Designing a minibinder for a GyrI-like protein

A tryptophan on one of the target's helices lies against the binder's second helix, in a site that mixes aromatic rings with aliphatic and polar side chains. The target is a GyrI-like domain-containing protein from Thermoactinomycetaceae, possibly a single domain of it.

Target sequence: MELQWVTVDAFDVRGISVTTDNACEMGAEPKIPHLWERFHNRKIWTINAGDTAPVVYGVYHRYEEGVNGSYRVLAGCPSDHVKMAEGIEELHIPVSTYAVFTSNKGPISRVVPETWMKIWEWFQQTDQIHRSFLYDFERYDGRACNPEQAIVEIYIGVDQPAVL

The 86-residue minibinder meets it with two helices and a loop.

Starting sequence: SDEEKKKKIEELLKKYDERADKYHKAAAKAYDSYLEGGSDEDVDFSFDNLDDPKYYGSPGFLQAVIQAIFSLFNAVAQEIAQILNQ

Structure prediction before any mutation:
Amino acid sequence: MELQWVTVDAFDVRGISVTTDNACEMGAEPKIPHLWERFHNRKIWTINAGDTAPVVYGVYHRYEEGVNGSYRVLAGCPSDHVKMAEGIEELHIPVSTYAVFTSNKGPISRVVPETWMKIWEWFQQTDQIHRSFLYDFERYDGRACNPEQAIVEIYIGVDQPAVL
Amino acid sequence: SDEEKKKKIEELLKKYDERADKYHKAAAKAYDSYLEGGSDEDVDFSFDNLDDPKYYGSPGFLQAVIQAIFSLFNAVAQEIAQILNQ
Repeated sequence: MELQWVTVDAFDVRGISVTTDNACEMGAEPKIPHLWERFHNRKIWTINAGDTAPVVYGVYHRYEEGVNGSYRVLAGCPSDHVKMAEGIEELHIPVSTYAVFTSNKGPISRVVPETWMKIWEWFQQTDQIHRSFLYDFERYDGRACNPEQAIVEIYIGVDQPAVL
Repeated sequence: SDEEKKKKIEELLKKYDERADKYHKAAAKAYDSYLEGGSDEDVDFSFDNLDDPKYYGSPGFLQAVIQAIFSLFNAVAQEIAQILNQ
């Protein structure tokens, strides 16, 4: 697993959203899996001739009380791949710094927990850096396609990662 | 106590394993269909019936199931973070 410290330029994403919390997602009727069901069934993004499919983002934002409260999740693509329509939201993600965690290659149901365990270890060892709870996102490309040999990327928004 | 935190974390991980296994099996079947050509009709799918083989050829189904696995653990991960900070 690789950790990187990245400043990401501002970008815009268009997609569909839900508001949820962890109790709901661990309960009988989680909203986020059904958000992804709707995202893919609606086919809201487009491919220009000669292009590959766009990167897909799962963006977590509007945290009401950090990990303890509700938050909003947007399933979307870069805005130039999605036309505005009823139910489509646009999200401006400002320039910000992220701790970026790239998983080892392996079965998806294993590498996701392993990646998060390393995220927790890293944040526990560095008392100087804290999650911002402004924006967190997952970035999906073709490396996540094979469920037995997946690589996943998690971007965790952080406060002032360095004082210069 | 540390023992109480450990028990809570183990229970959450077990819940994730039980839920994620269902999605992982569907993803594996969908990926096998993709490797065999994956040119079936693009049909709408529903997570209420993950075992319907007509979904396995849909280009979006595999990605949606992988993203669902991610989201299931993300909620567990946030809960574990709360426990570790108590």

All structures here are models, so every effect on binding is a prediction, not a measurement. Each mutant changes only the binder and is compared with the working design, the best so far. Its mutations carry forward only if it scores above that design.

What comes of H to Y at position 24 and A to Q at position 64?

Result: The mutant scores far below the starting design. On the first helix, H24 hydrogen bonds to target S109 and E148, while on the second, A64 rests against target W36 and H40. Glutamine may crowd that spot, but the mutant has no reliably modeled placement to confirm it.

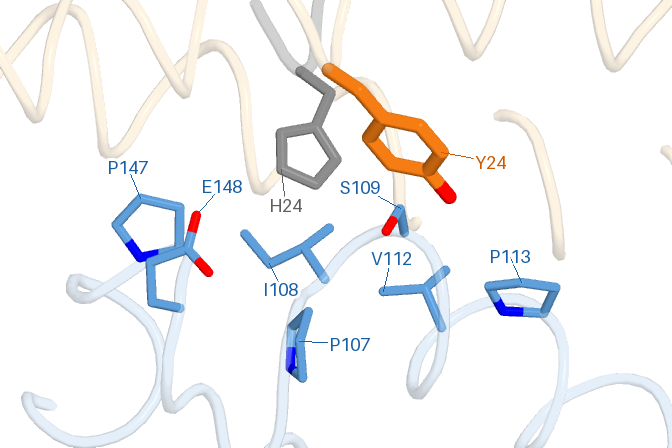
H to Y at position 24 near target S109 and E148, with the old side chain gray, the new orange and target residues blue. Here and below, any dashes link polar atoms that lie close in one sampled model; only those that persist from model to model count as bonds in the text.

How about H to Y at position 24, A to V at position 28 and F to A at position 73?

Result: This scores above the start and becomes the working design. Y24 gives up histidine's hydrogen bonds but reaches target P147, and V28 settles against target P147 and E148, which alanine only grazes. On the second helix, A73 keeps phenylalanine's contacts with target V112 and P113. Better nonpolar cover for P147 may help, though no mutation is tested alone.

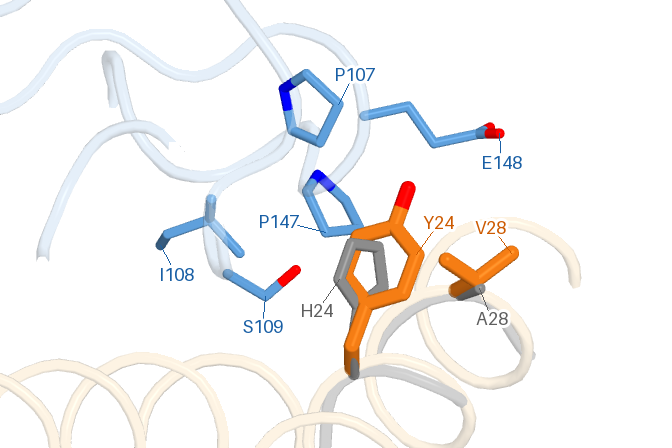
H to Y at position 24 and A to V at position 28, beside target P147 and E148.

What follows from Y to I at position 16, L to I at position 62 and E to V at position 79?

Result: The trio scores below the working design. I16, on the first helix, loses tyrosine's hold on target S109 and P113. V79, on the second, keeps target M26 but loses N22, and position 62 stays marginal. Either loss could matter.

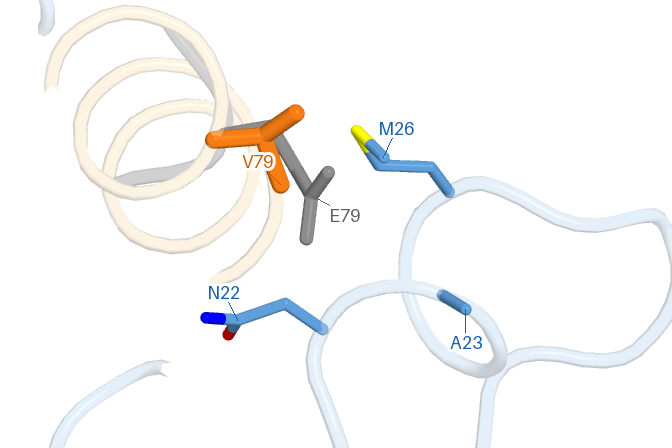
E to V at position 79, near target N22, A23 and M26.

What about R to K at position 19, Q to M at position 67 and A to F at position 75?

Result: It scores below the working design. K19 loses arginine's hydrogen bonds to the target backbone at M26 and G27, and M67 loses glutamine's bond to target H40. F75 adds contact with target E25, apparently too little to compensate.

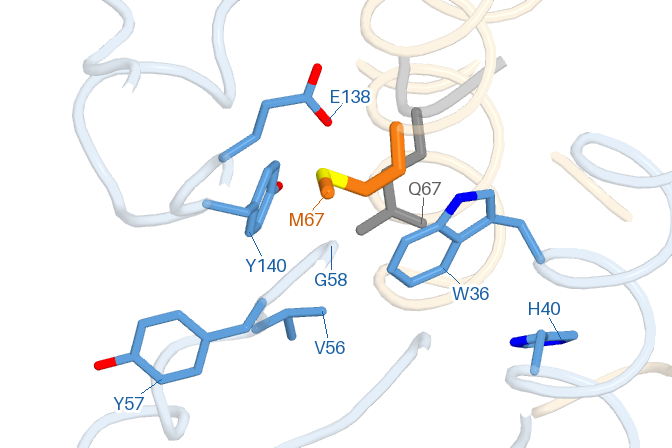
Q to M at position 67, among target W36, H40 and Y140.

How do K to V at position 15, S to V at position 71 and A to V at position 73 fare?

Result: They score far below the working design. V15 loses lysine's hydrogen bond to the backbone of target M26, although V73 gains target W116. V71 still meets target I32, but its branched side chain may fit poorly in serine's place.

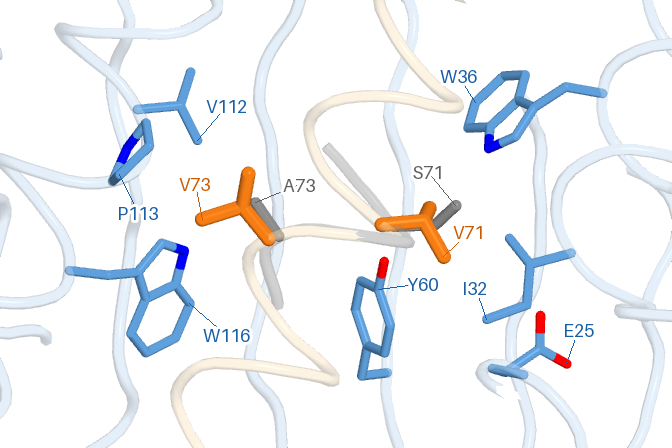
A to V at position 73 and S to V at position 71, with target I32, V112 and W116.

What happens with Y to E at position 31 and I to V at position 66?

Result: The pair scores below the working design. Both positions lose contact with target C145. E31 also brings a negative charge near target E148, so repulsion may compound the thinner packing.

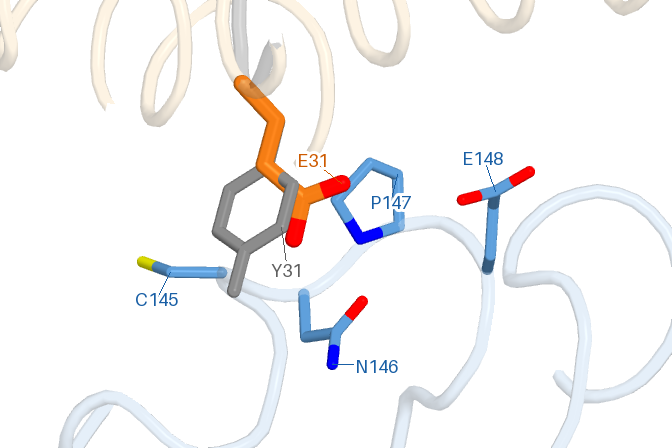
Y to E at position 31, beside target C145 through E148.

And Y to Q at position 16, V to M at position 28 and Q to D at position 78?

Result: This mutant scores about level with the working design. Q16 loses the hydrogen bond to the backbone of target S109, while D78 gains one to target N22, perhaps an even trade. M28 keeps valine's partners.

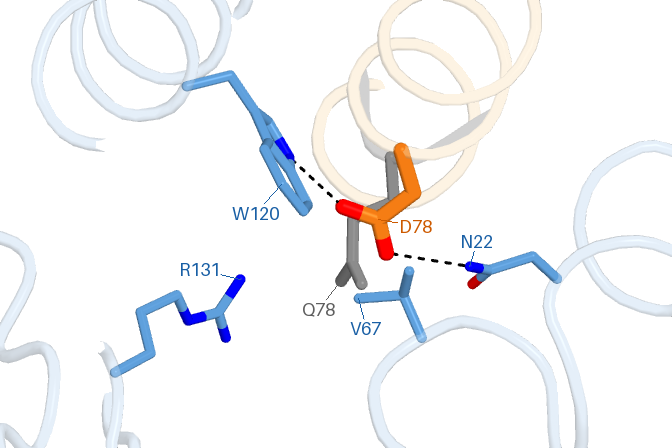
Q to D at position 78, near target N22, V67 and R131.

Where do K to Q at position 15, S to T at position 71 and A to S at position 77 lead?

Result: The combination scores below the working design. Q15 loses the bond to target M26, T71 adds a branch against target I32 and P33, and S77 puts a hydroxyl against the ring of target W116. These changes may outweigh new hydrogen bonds from binder N74 to target W116 and E138.

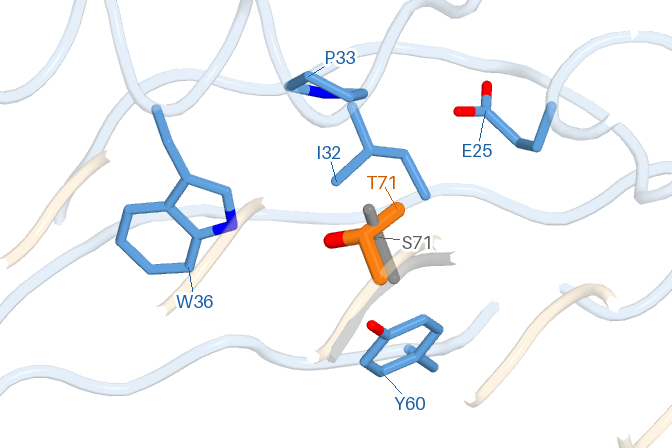
S to T at position 71, beside target I32 and P33.

What of R to K at position 19, S to T at position 46 and A to R at position 75?

Result: Together they score below the working design. K19 bonds to target G27 but lets go of M26. R75 also leaves target M26, reaching E25, Y60 and Y71 instead, while T46 in the loop stays peripheral. Reduced contact with that methionine is a plausible cost.

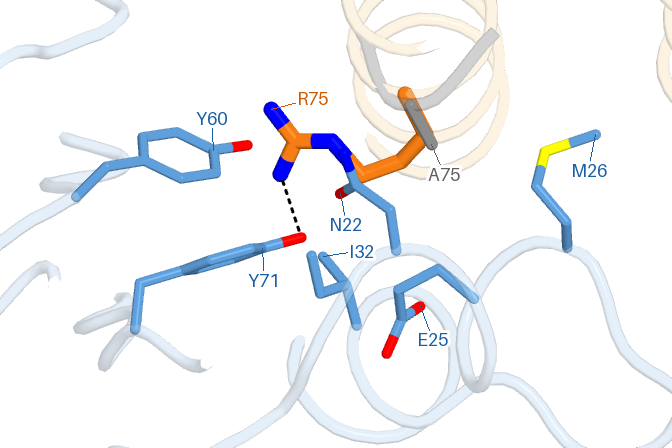
A to R at position 75, among target E25, M26, Y60 and Y71.

How does the binder take Q to I at position 67 and E to Q at position 79?

Result: The mutant scores below the working design. I67 still lies against target W36 and Y140 but cannot hydrogen bond to H40, and Q79 keeps glutamate's partners. Binder Q63 picks up a bond to target H40, so the contacts do not fully explain the drop.

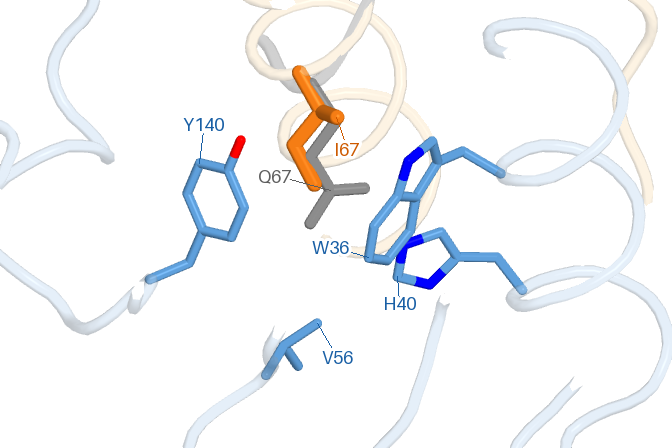
Q to I at position 67, near target W36, H40 and Y140.

What do F to M at position 47 and F to A at position 70 bring?

Result: This pair scores above the working design, and both mutations carry forward. In the loop, M47 keeps phenylalanine's contacts and adds packing against target E37, while binder D48 gains a hydrogen bond to target H34. A70 largely withdraws from a pocket lined by target V112, E138 and Y140. The gain could reflect a better-seated loop or the removal of a greasy ring beside charged E138.

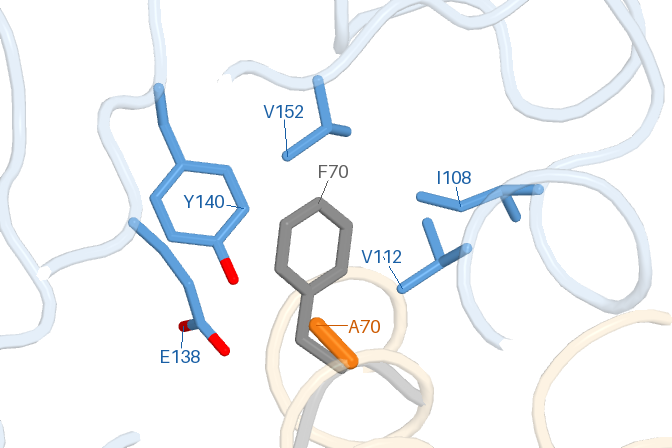
F to A at position 70, facing target V112, E138 and Y140.

How about Q to S at position 67, S to V at position 71 and A to I at position 77?

Result: These score far below the new working design. S67 hydrogen bonds to target W36 but loses H40 and Y140. V71 adds target E25, and I77 adds target M117 and W120. The extra bulk may keep the second helix from seating well.

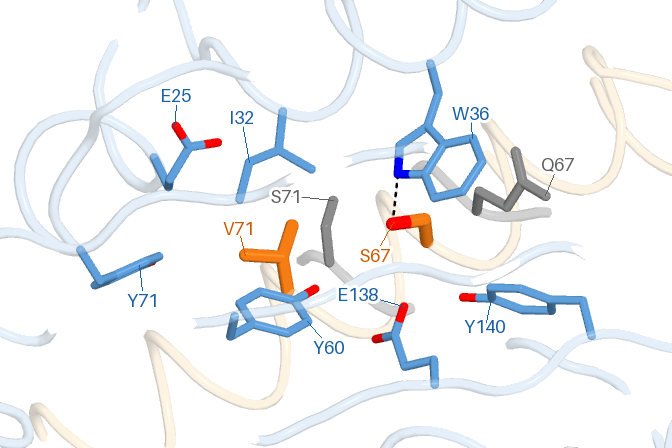
Q to S at position 67 and S to V at position 71, with target I32, W36 and Y140.

What comes of Y to F at position 16 and E to P at position 41?

Result: The mutant scores roughly even with the working design. F16 stays against target P113 without the hydrogen bond to S109, suggesting that bond is dispensable. Loop position 41 has little target contact either way.

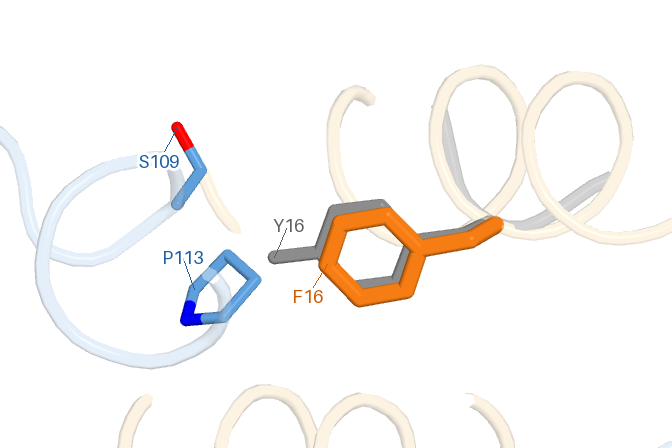
Y to F at position 16, beside target S109 and P113.

What if Y to F at position 16 comes with S to A at position 71?

Result: Again it scores about level. F16 behaves as before, and A71 touches target I32 just as serine does. Small size seems to matter more here than the hydroxyl.

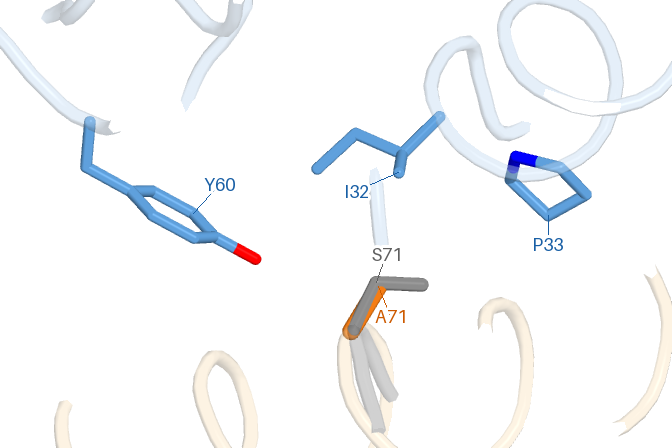
S to A at position 71, near target I32, P33 and Y60.

How do Q to M at position 67, A to Y at position 70 and A to M at position 73 fare?

Result: They score on a par with the working design. Y70 refills the pocket by target V112 and E138, and M73 extends to target W116 and W120. That packing may offset the lost hydrogen bonds from position 67 to target H40 and from binder K15 to target M26.

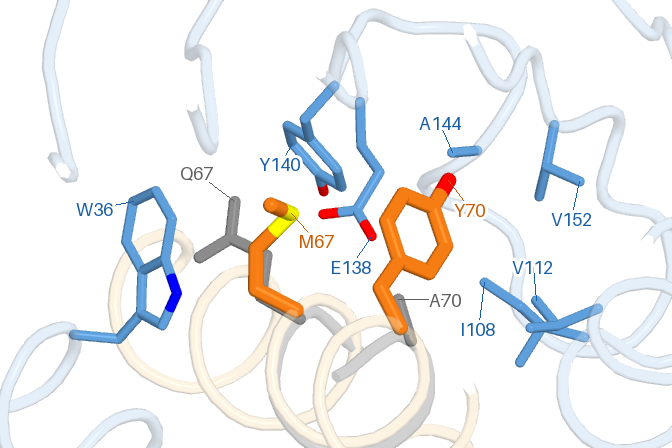
A to Y at position 70 and Q to M at position 67, among target W36, V112, E138 and Y140.

What happens with D to S at position 48, Q to F at position 67 and E to Y at position 79?

Result: This scores below the working design. S48 and F67 give up hydrogen bonds to target H34 and H40, respectively. F67 gains target V56 and Y79 gains target A23 and M26, seemingly a poor exchange.

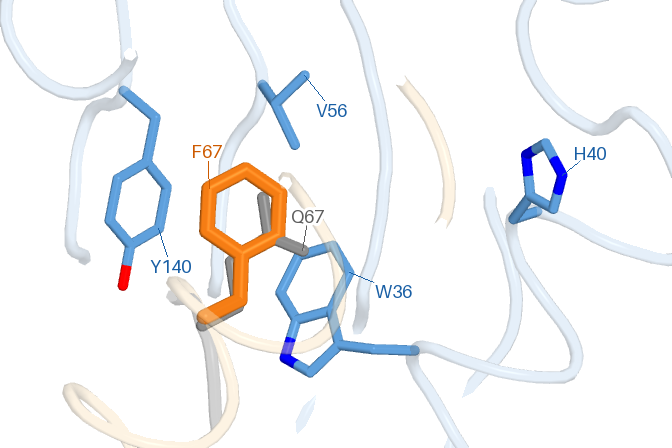
Q to F at position 67, near target W36, H40, V56 and Y140.

And L to M at position 12 with Q to S at position 82?

Result: The pair scores about the same as the working design. M12 makes firmer contact with target M26, while S82 trades glutamine's packing and backbone bond at target V67 for a hydrogen bond to target N68.

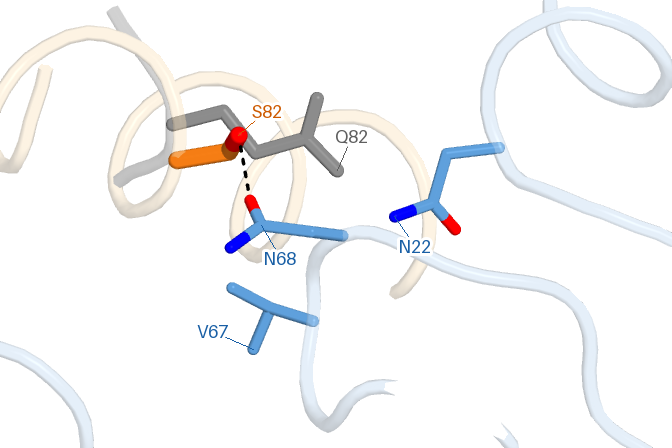
Q to S at position 82, beside target V67 and N68.

The best design overall carries Y24, V28, M47, A70 and A73. It scores above the start and has a confidently predicted interface.

Final sequence: SDEEKKKKIEELLKKYDERADKYYKAAVKAYDSYLEGGSDEDVDFSMDNLDDPKYYGSPGFLQAVIQAIASLANAVAQEIAQILNQ

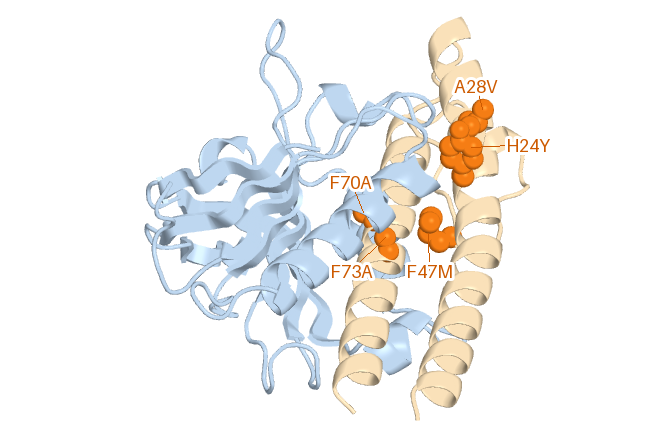
The final complex, with the target pale blue, the binder pale orange and side chains that differ from the start as orange spheres.

Because the mutations come in groups, each lesson is an inference. On the binder's first helix, the predictions favor aromatic and nonpolar side chains at 24, 28 and 31, along target C145 to E148, with no added acid at 31. They also favor K15 and R19, long hydrogen bond donors that reach the target backbone around M26. In the loop, they favor M47 against target P33 and E37, with D48 bonding to target H34.

On the second helix, the predictions favor glutamine at 67, which both lies against target W36 and Y140 and bonds to H40. No mutant replacing it, or binder E79, comes out ahead. Alanine suffices at 70 and 73, though larger residues can be tolerated there. Positions 71, 75 and 77 fare best with serine or alanine at the first and alanine at the other two. The clearest thing to avoid is a branched side chain at 71: every mutant carrying one is predicted to bind less well, even when it touches more of the target.